The target is a bacterial RNA-binding protein.

Target sequence: MAVKEVLKGVIKPGDWQGLEQRQRIRAVWEAVLPKSLLSQTRLVDLRHKELWVEVSASPWVQELQFMKPAILQELEKALGAGVVRDLRFQVAEGF

Starting binder sequence: SNLLSEKEKRALLLAVGNEDEKILEKFIKKYSRKELKDAIDDYIDERVRRMMKSESEERIEKMKKLMKKAVRKQFEKLHKKIIKKLKNQ

Backbone model:
């Protein structure tokens, strides 16, 4: 089973601007984040050029704020300027 | 060692990352550009090593370089903007 087919199974219509864009964003996320942070985050939506990310607890939000310039730089490199302007973090349950 | 305390280094990095010009202006009035850059580098080195303690040395060093490049770029942009604003007052 190809990785692309598995990812399609978890993507909901209307949550993203397109399957390929979501896959690129996910790839950057997985490449940049330390492994310890990766499991504590969940990509939710890209809306008005802001990438919304759910986080399991507030201390992880602080870590992600520290990393934000690096994450945004890698997203710009992968997607081009003007696609993702900012990251928004919100604590959520269900991790 | 660096003139900024650990609490100040953390606040500086958050201000740069959040583009908080009011907080960053306070740092710029108190510390030289070089002192602020050195503080950024020192904090990144320590924080990345702590966050990535279980990761390979190769990956830790790669993250340090990535973080320094990204944070320094944003710092220089904001520092230049704020210095220009302060000179016009």
């Amino acid at each position: 089973m190809a990785v692309k087919e598995v990812l399609k199974g978890v993507i909901k219509p209307g949550d993203w601007q397109g399957l390929e864009q979501r896959q690129r964003i996910r790839a950057v996320w997985e490449a940049v984040l330390p492994k310890s942070l990766l499991s504590q985050t969940r990509l939710v939506d890209l809306r008005h050029k802001e990438l919304w990310v759910e986080v399991s607890a507030s201390p992880w939000v602080q870590e992600l704020q520290f990393m934000k310039p690096a994450i945004l730089q890698e997203l710009e490199k992968a997607l081009g300027a003007g696609v993702v302007r900012d990251l928004r973090f919100q604590v959520a349950e269900g991790f | 060692s660096n003139l900024l305390s650990e609490k100040e280094k953390r606040a500086l990095l958050l201000a740069v990352g959040n583009e908080d010009e009011k907080i960053l202006e306070k740092f710029i009035k108190k510390y030289s550009r070089k002192e602020l850059k050195d503080a950024i580098d020192d904090y990144i080195d320590e924080r990345v090593r702590r966050m990535m303690k279980s990761e390979s040395e190769e990956r830790i060093e790669k993250m340090k370089k990535l973080m320094k490049k990204a944070v320094r770029k944003q710092f220089e942009k904001l520092h230049k903007k704020i210095i220009k604003k302060l000179k016009n007052q």

All structures here are computed, and every verdict on binding is a prediction from a modeled interface rather than a measurement.

## Mutant 1: A70L

A70L ranks worse than the starting design. The binder's Ala70, in helix 4, lies against target Pro69, Ala70 and Gln73. With leucine, the complex cannot be modeled reliably, perhaps because a branched side chain crowds this close approach.

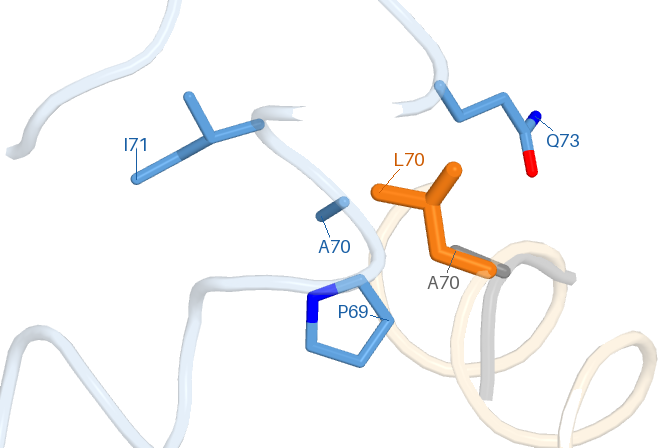
A70L is overlaid on the earlier pose near target Pro69, Ala70 and Gln73, with the old side chain gray, the new one orange and target residues blue. The close-ups each come from a single predicted structure, whose polar contacts are dashed; the description keeps to bonds found in a majority of the models.

## Mutant 2: E55D and L66A

Together, E55D and L66A rank worse. The binder's Glu55, in a loop, hydrogen-bonds to the backbone of target Lys35, while its Leu66 in helix 4 rests on target Ala70 and Glu74. Both substitutions shorten a contacting side chain, but the mutant's placement is uncertain and neither can be singled out.

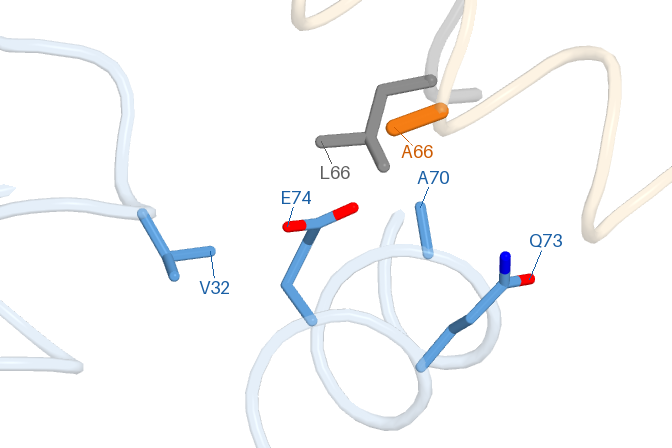
L66A is shown with target Val32, Ala70, Gln73 and Glu74.

## Mutant 3: M67A

The M67A mutant ranks worse. From helix 4, the binder's Met67 reaches a nonpolar patch formed by target Phe66, Met67 and Ala70. Alanine probably leaves this patch uncovered, and no dependable binding arrangement emerges.

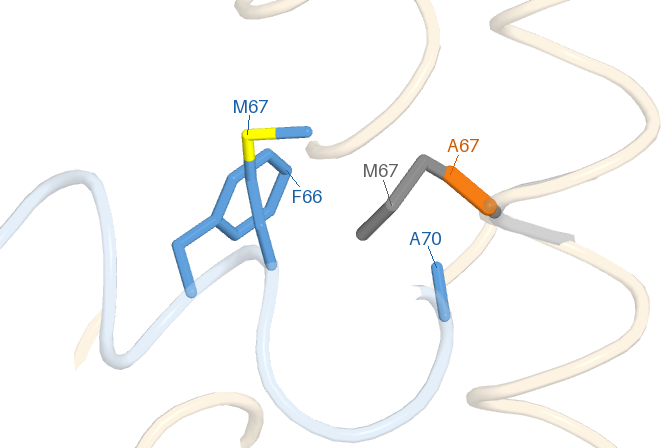
M67A is overlaid on the earlier pose beside target Phe66, Met67 and Ala70.

## Mutant 4: R59F

R59F also ranks worse. The binder's Arg59, in helix 4, donates a hydrogen bond to the backbone of target Leu33. A phenylalanine side chain cannot do so, which may be why the mutant has no well-defined position on the target.

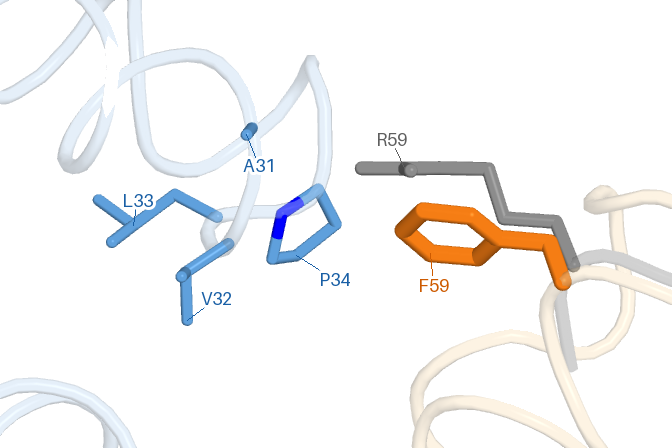
R59F is shown with target Ala31, Val32, Leu33 and Pro34.

## Mutant 5: M51F and A70N

Combining M51F with A70N gives a design that ranks worse. The binder's Met51, in helix 3, fits against target Glu63, Phe66 and Met67. A rigid ring may suit that spot poorly, or asparagine may crowd target Pro69, but the model is too uncertain to tell.

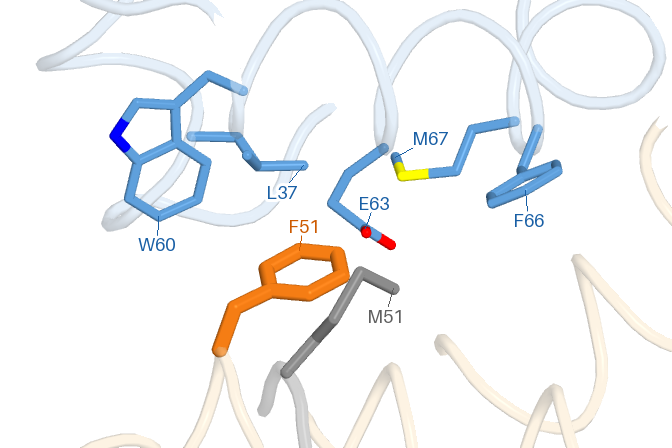
M51F is shown with target Leu37, Trp60, Glu63, Phe66 and Met67.

## Mutant 6: M67K

With M67K, the binder ranks worse and is not docked convincingly. Lysine is about as long as methionine but would bring a charge to target Phe66, Met67 and Ala70. Taken with M67A, this suggests that the position needs both reach and nonpolar character.

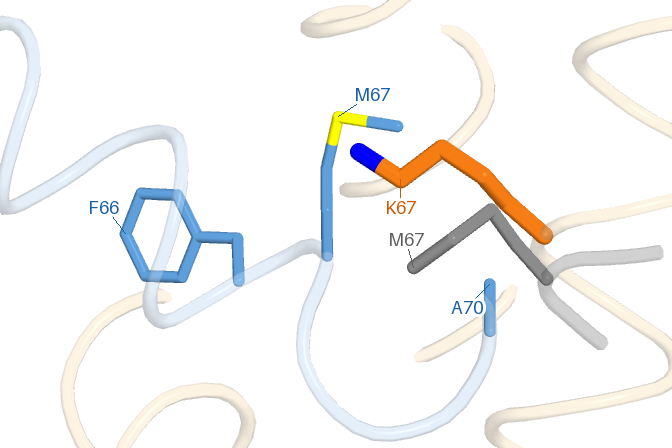
M67K is shown with target Phe66, Met67 and Ala70.

## Mutant 7: E55R

E55R ranks worse, with no reliable model of the complex. Arginine reverses the charge next to target Lys35 and cannot accept a backbone hydrogen bond as glutamate can. Either effect could unsettle the binder's loop.

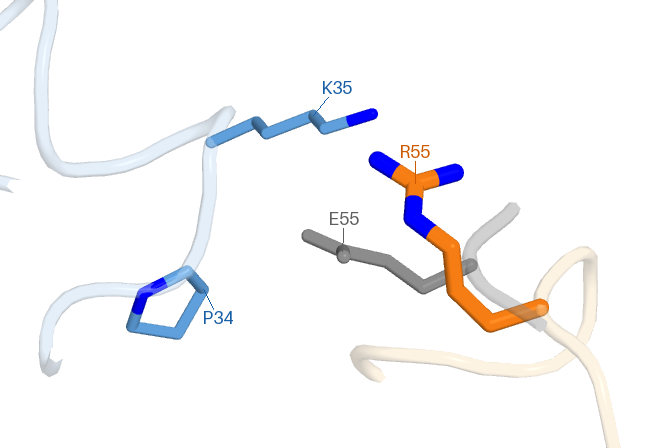
E55R is overlaid on the earlier pose near target Pro34 and Lys35.

## Mutant 8: M51G

The M51G substitution ranks worse and leaves the binder's orientation in doubt. It removes the side chain covering target Glu63, Phe66 and Met67. Glycine also tends to destabilize helices, so the cost may involve helix 3 itself.

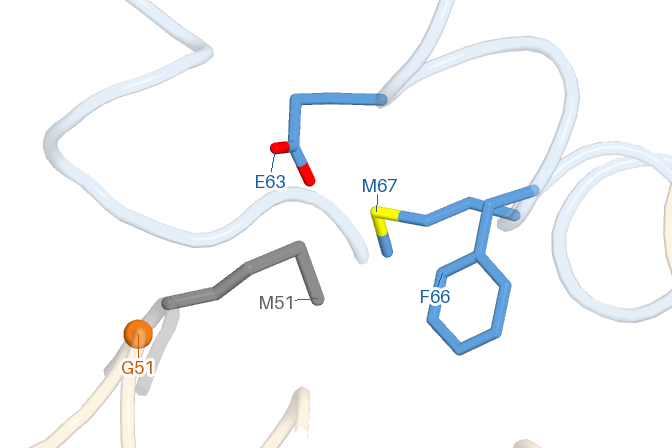
M51G is overlaid on the earlier pose beside target Glu63, Phe66 and Met67.

## Mutant 9: R10T

R10T ranks worse, so the starting sequence remains the best design so far. The binder's Arg10 extends from helix 1 to hydrogen-bond with target Gln62. Threonine is probably too short to span that gap, and the predicted docking becomes unreliable.

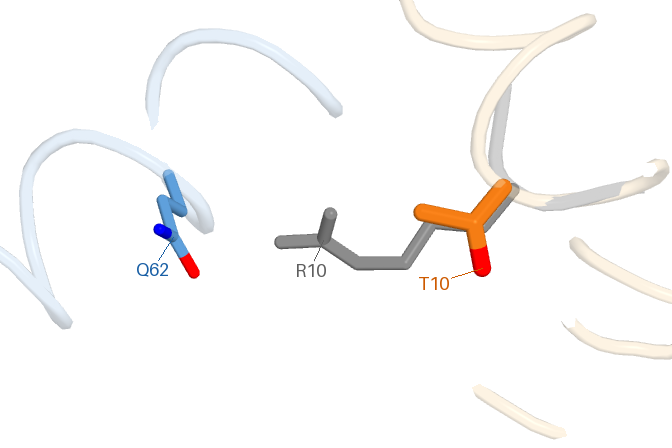
R10T is overlaid on the earlier pose near target Gln62.

## Mutant 10: V71N

V71N ranks far better and is carried forward. In binder helix 4, asparagine lies against target Pro69 just as valine does, while the binder's Arg47 loses its packing against target Phe66. These contacts do not explain so large a gain, although an amide offers hydrogen-bonding groups that valine lacks.

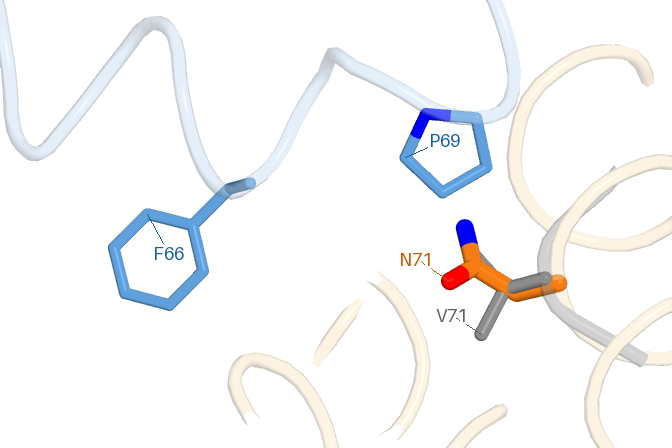
V71N is shown with target Phe66 and Pro69.

## Mutant 11: A70Q

Added to the V71N design, A70Q ranks far worse. Glutamine keeps contact with target Pro69 and Gln73 and adds a hydrogen bond to the latter, but no longer touches target Ala70. Elsewhere, the binder's Arg10 and Leu14 come away from target Phe66, and its Glu55 shifts its packing from target Lys35 to Pro34. The longer side chain may displace the binder, costing more than the new bond returns.

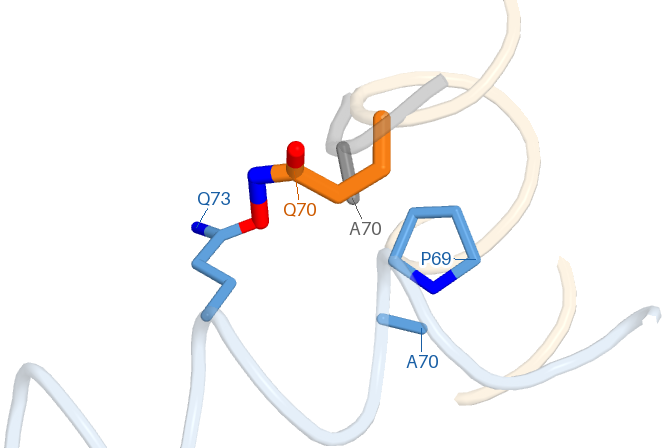
A70Q is shown with target Pro69, Ala70 and Gln73.

## Mutant 12: E55F

The E55F mutant ranks far worse than the best design so far, and its placement is unresolved. There, the binder's Glu55 both rests against target Lys35 and hydrogen-bonds to its backbone. Phenylalanine cannot make that bond. Together with the aspartate and arginine mutants, this suggests a preference for an acceptor of glutamate's length.

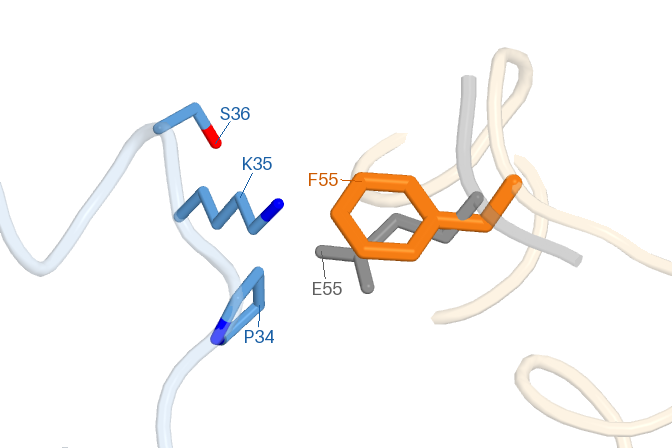
E55F is shown with target Pro34, Lys35 and Ser36.

## Mutant 13: M52F

M52F ranks better and joins V71N in the best design so far. The binder's Met52, in helix 3, touches only target Pro34, whereas phenylalanine also reaches target Leu33 and Met67. The binder's Arg47 returns to target Phe66 as well.

Some contacts disappear: the backbone hydrogen bond between binder Met51 and target Ser36, and the packing of binder Glu55 on target Lys35 and of binder Met63 on target Pro34. The ring's broader nonpolar coverage plausibly outweighs these losses.

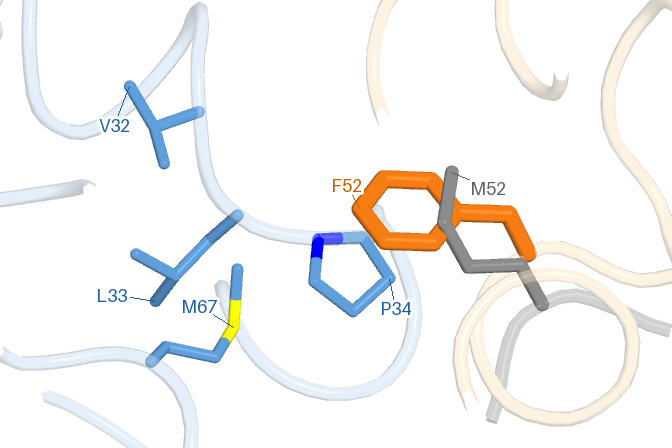
M52F is shown with target Val32, Leu33, Pro34 and Met67.

## Mutant 14: R47W and A70Q

R47W with A70Q ranks about level with the best design so far, and neither is kept. The binder's Arg47, in helix 3, forms a salt bridge with target Glu63 and leans on target Phe66. Tryptophan instead hydrogen-bonds to Glu63 and spreads across target Leu37, Glu63, Phe66 and Met67. The binder's Gln70 touches target Pro69, Ala70 and Gln73, as alanine does.

Binder Arg10 takes up a salt bridge with target Glu63, and backbone hydrogen bonds link binder Met51 to target Ser36 and binder Arg59 to target Val32. Met51 also withdraws from target Pro34 and Met67. Given the earlier A70Q result, a gain from tryptophan may be offsetting a cost from glutamine.

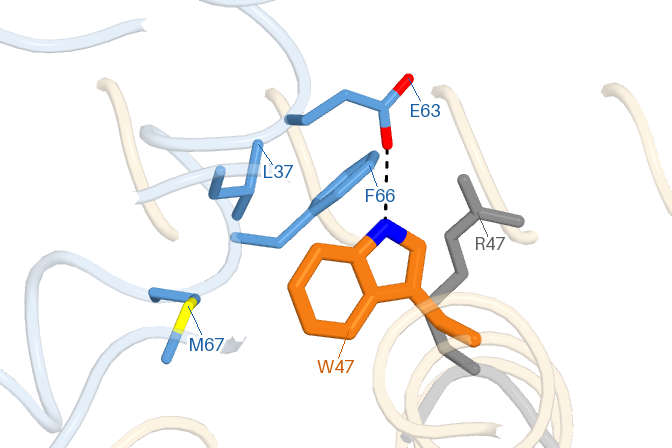
R47W is shown with target Leu37, Glu63, Phe66 and Met67.

## Mutant 15: R47E

R47E ranks far worse and yields no trustworthy arrangement of the two chains. It replaces the salt-bridge partner of target Glu63 with a like charge. Repulsion is a likely cause, since neutral tryptophan, which can still donate a hydrogen bond, is tolerated here.

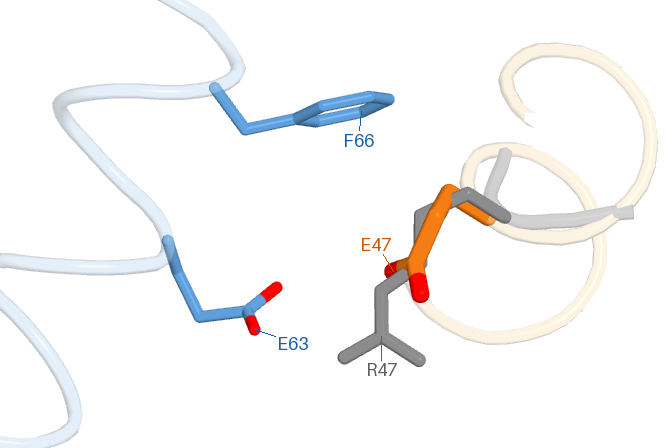
R47E is overlaid on the earlier pose beside target Glu63 and Phe66.

## Mutant 16: R47W and R72I

R47W paired with R72I ranks better, and both are kept. The binder's Trp47 again covers target Leu37, Glu63, Phe66 and Met67, trading arginine's salt bridge for a hydrogen bond to Glu63. Position 72, in binder helix 4, has no persistent target contact as either arginine or isoleucine.

In helix 1, Arg10 gains a salt bridge to target Glu63, Leu14 meets target Gln62, and Asn18 hydrogen-bonds to target Gln65. Binder Met51 leaves target Pro34 and Met67, and binder Ala70 leaves target Gln73. The contacts point toward tryptophan, but neither substitution is tested alone, so the gain belongs to the pair.

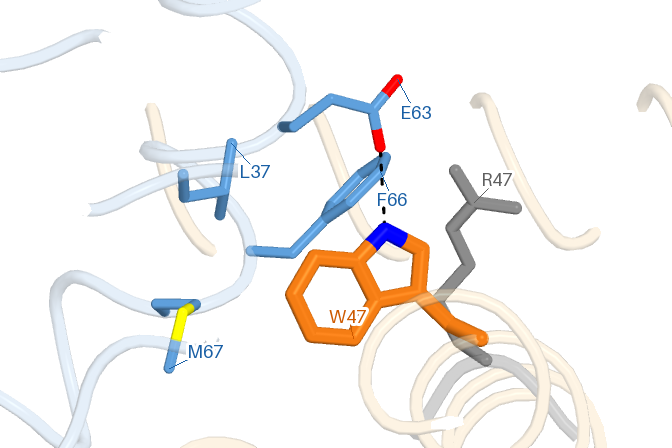
R47W is shown with target Leu37, Glu63, Phe66 and Met67.

## What the predictions favor

The best design overall carries R47W, M52F, V71N and R72I. It ranks far better than the start, and its interface is predicted with confidence.

Final binder sequence: SNLLSEKEKRALLLAVGNEDEKILEKFIKKYSRKELKDAIDDYIDEWVRRMFKSESEERIEKMKKLMKKANIKQFEKLHKKIIKKLKNQ

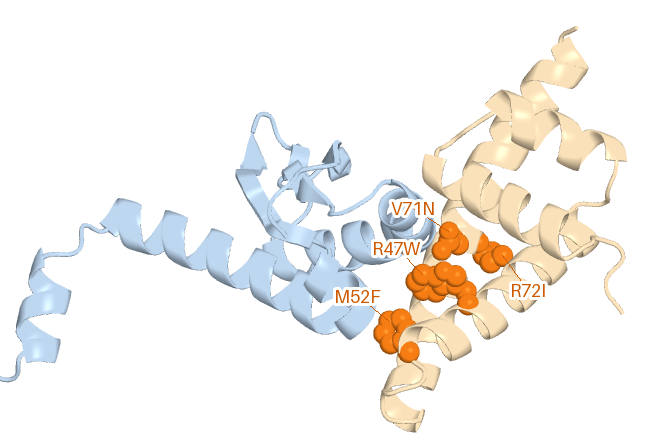
The final complex is shown with the target pale blue, the binder pale orange and the side chains that differ from the start as orange spheres.

The predictions favor broad nonpolar coverage of target Phe66 and Met67. Binder Leu13, Leu14, Tyr43, Trp47 and Met67 surround target Phe66, while binder Phe52 spans target Leu33, Pro34 and Met67, and binder Met51 lies on target Leu37. Aromatic rings appear to suit binder positions 47 and 52, and methionine suits 51 and 67.

Around this patch, the models favor polar side chains with the right reach. Binder Arg10 engages target Gln62 and Glu63, and binder Glu55 and Arg59 hydrogen-bond to the target backbone, at Lys35 and at Ala31 and Leu33 respectively. Beside target Pro69, the binder does best with a small alanine at 70 and asparagine at 71, which in the final model hydrogen-bonds to the backbone of target Phe66.

The predictions argue against a negative charge at binder position 47, added bulk at 70, a shortened or charged side chain at 67, glycine at 51, and loss of the hydrogen-bonding side chains at 10, 55 and 59.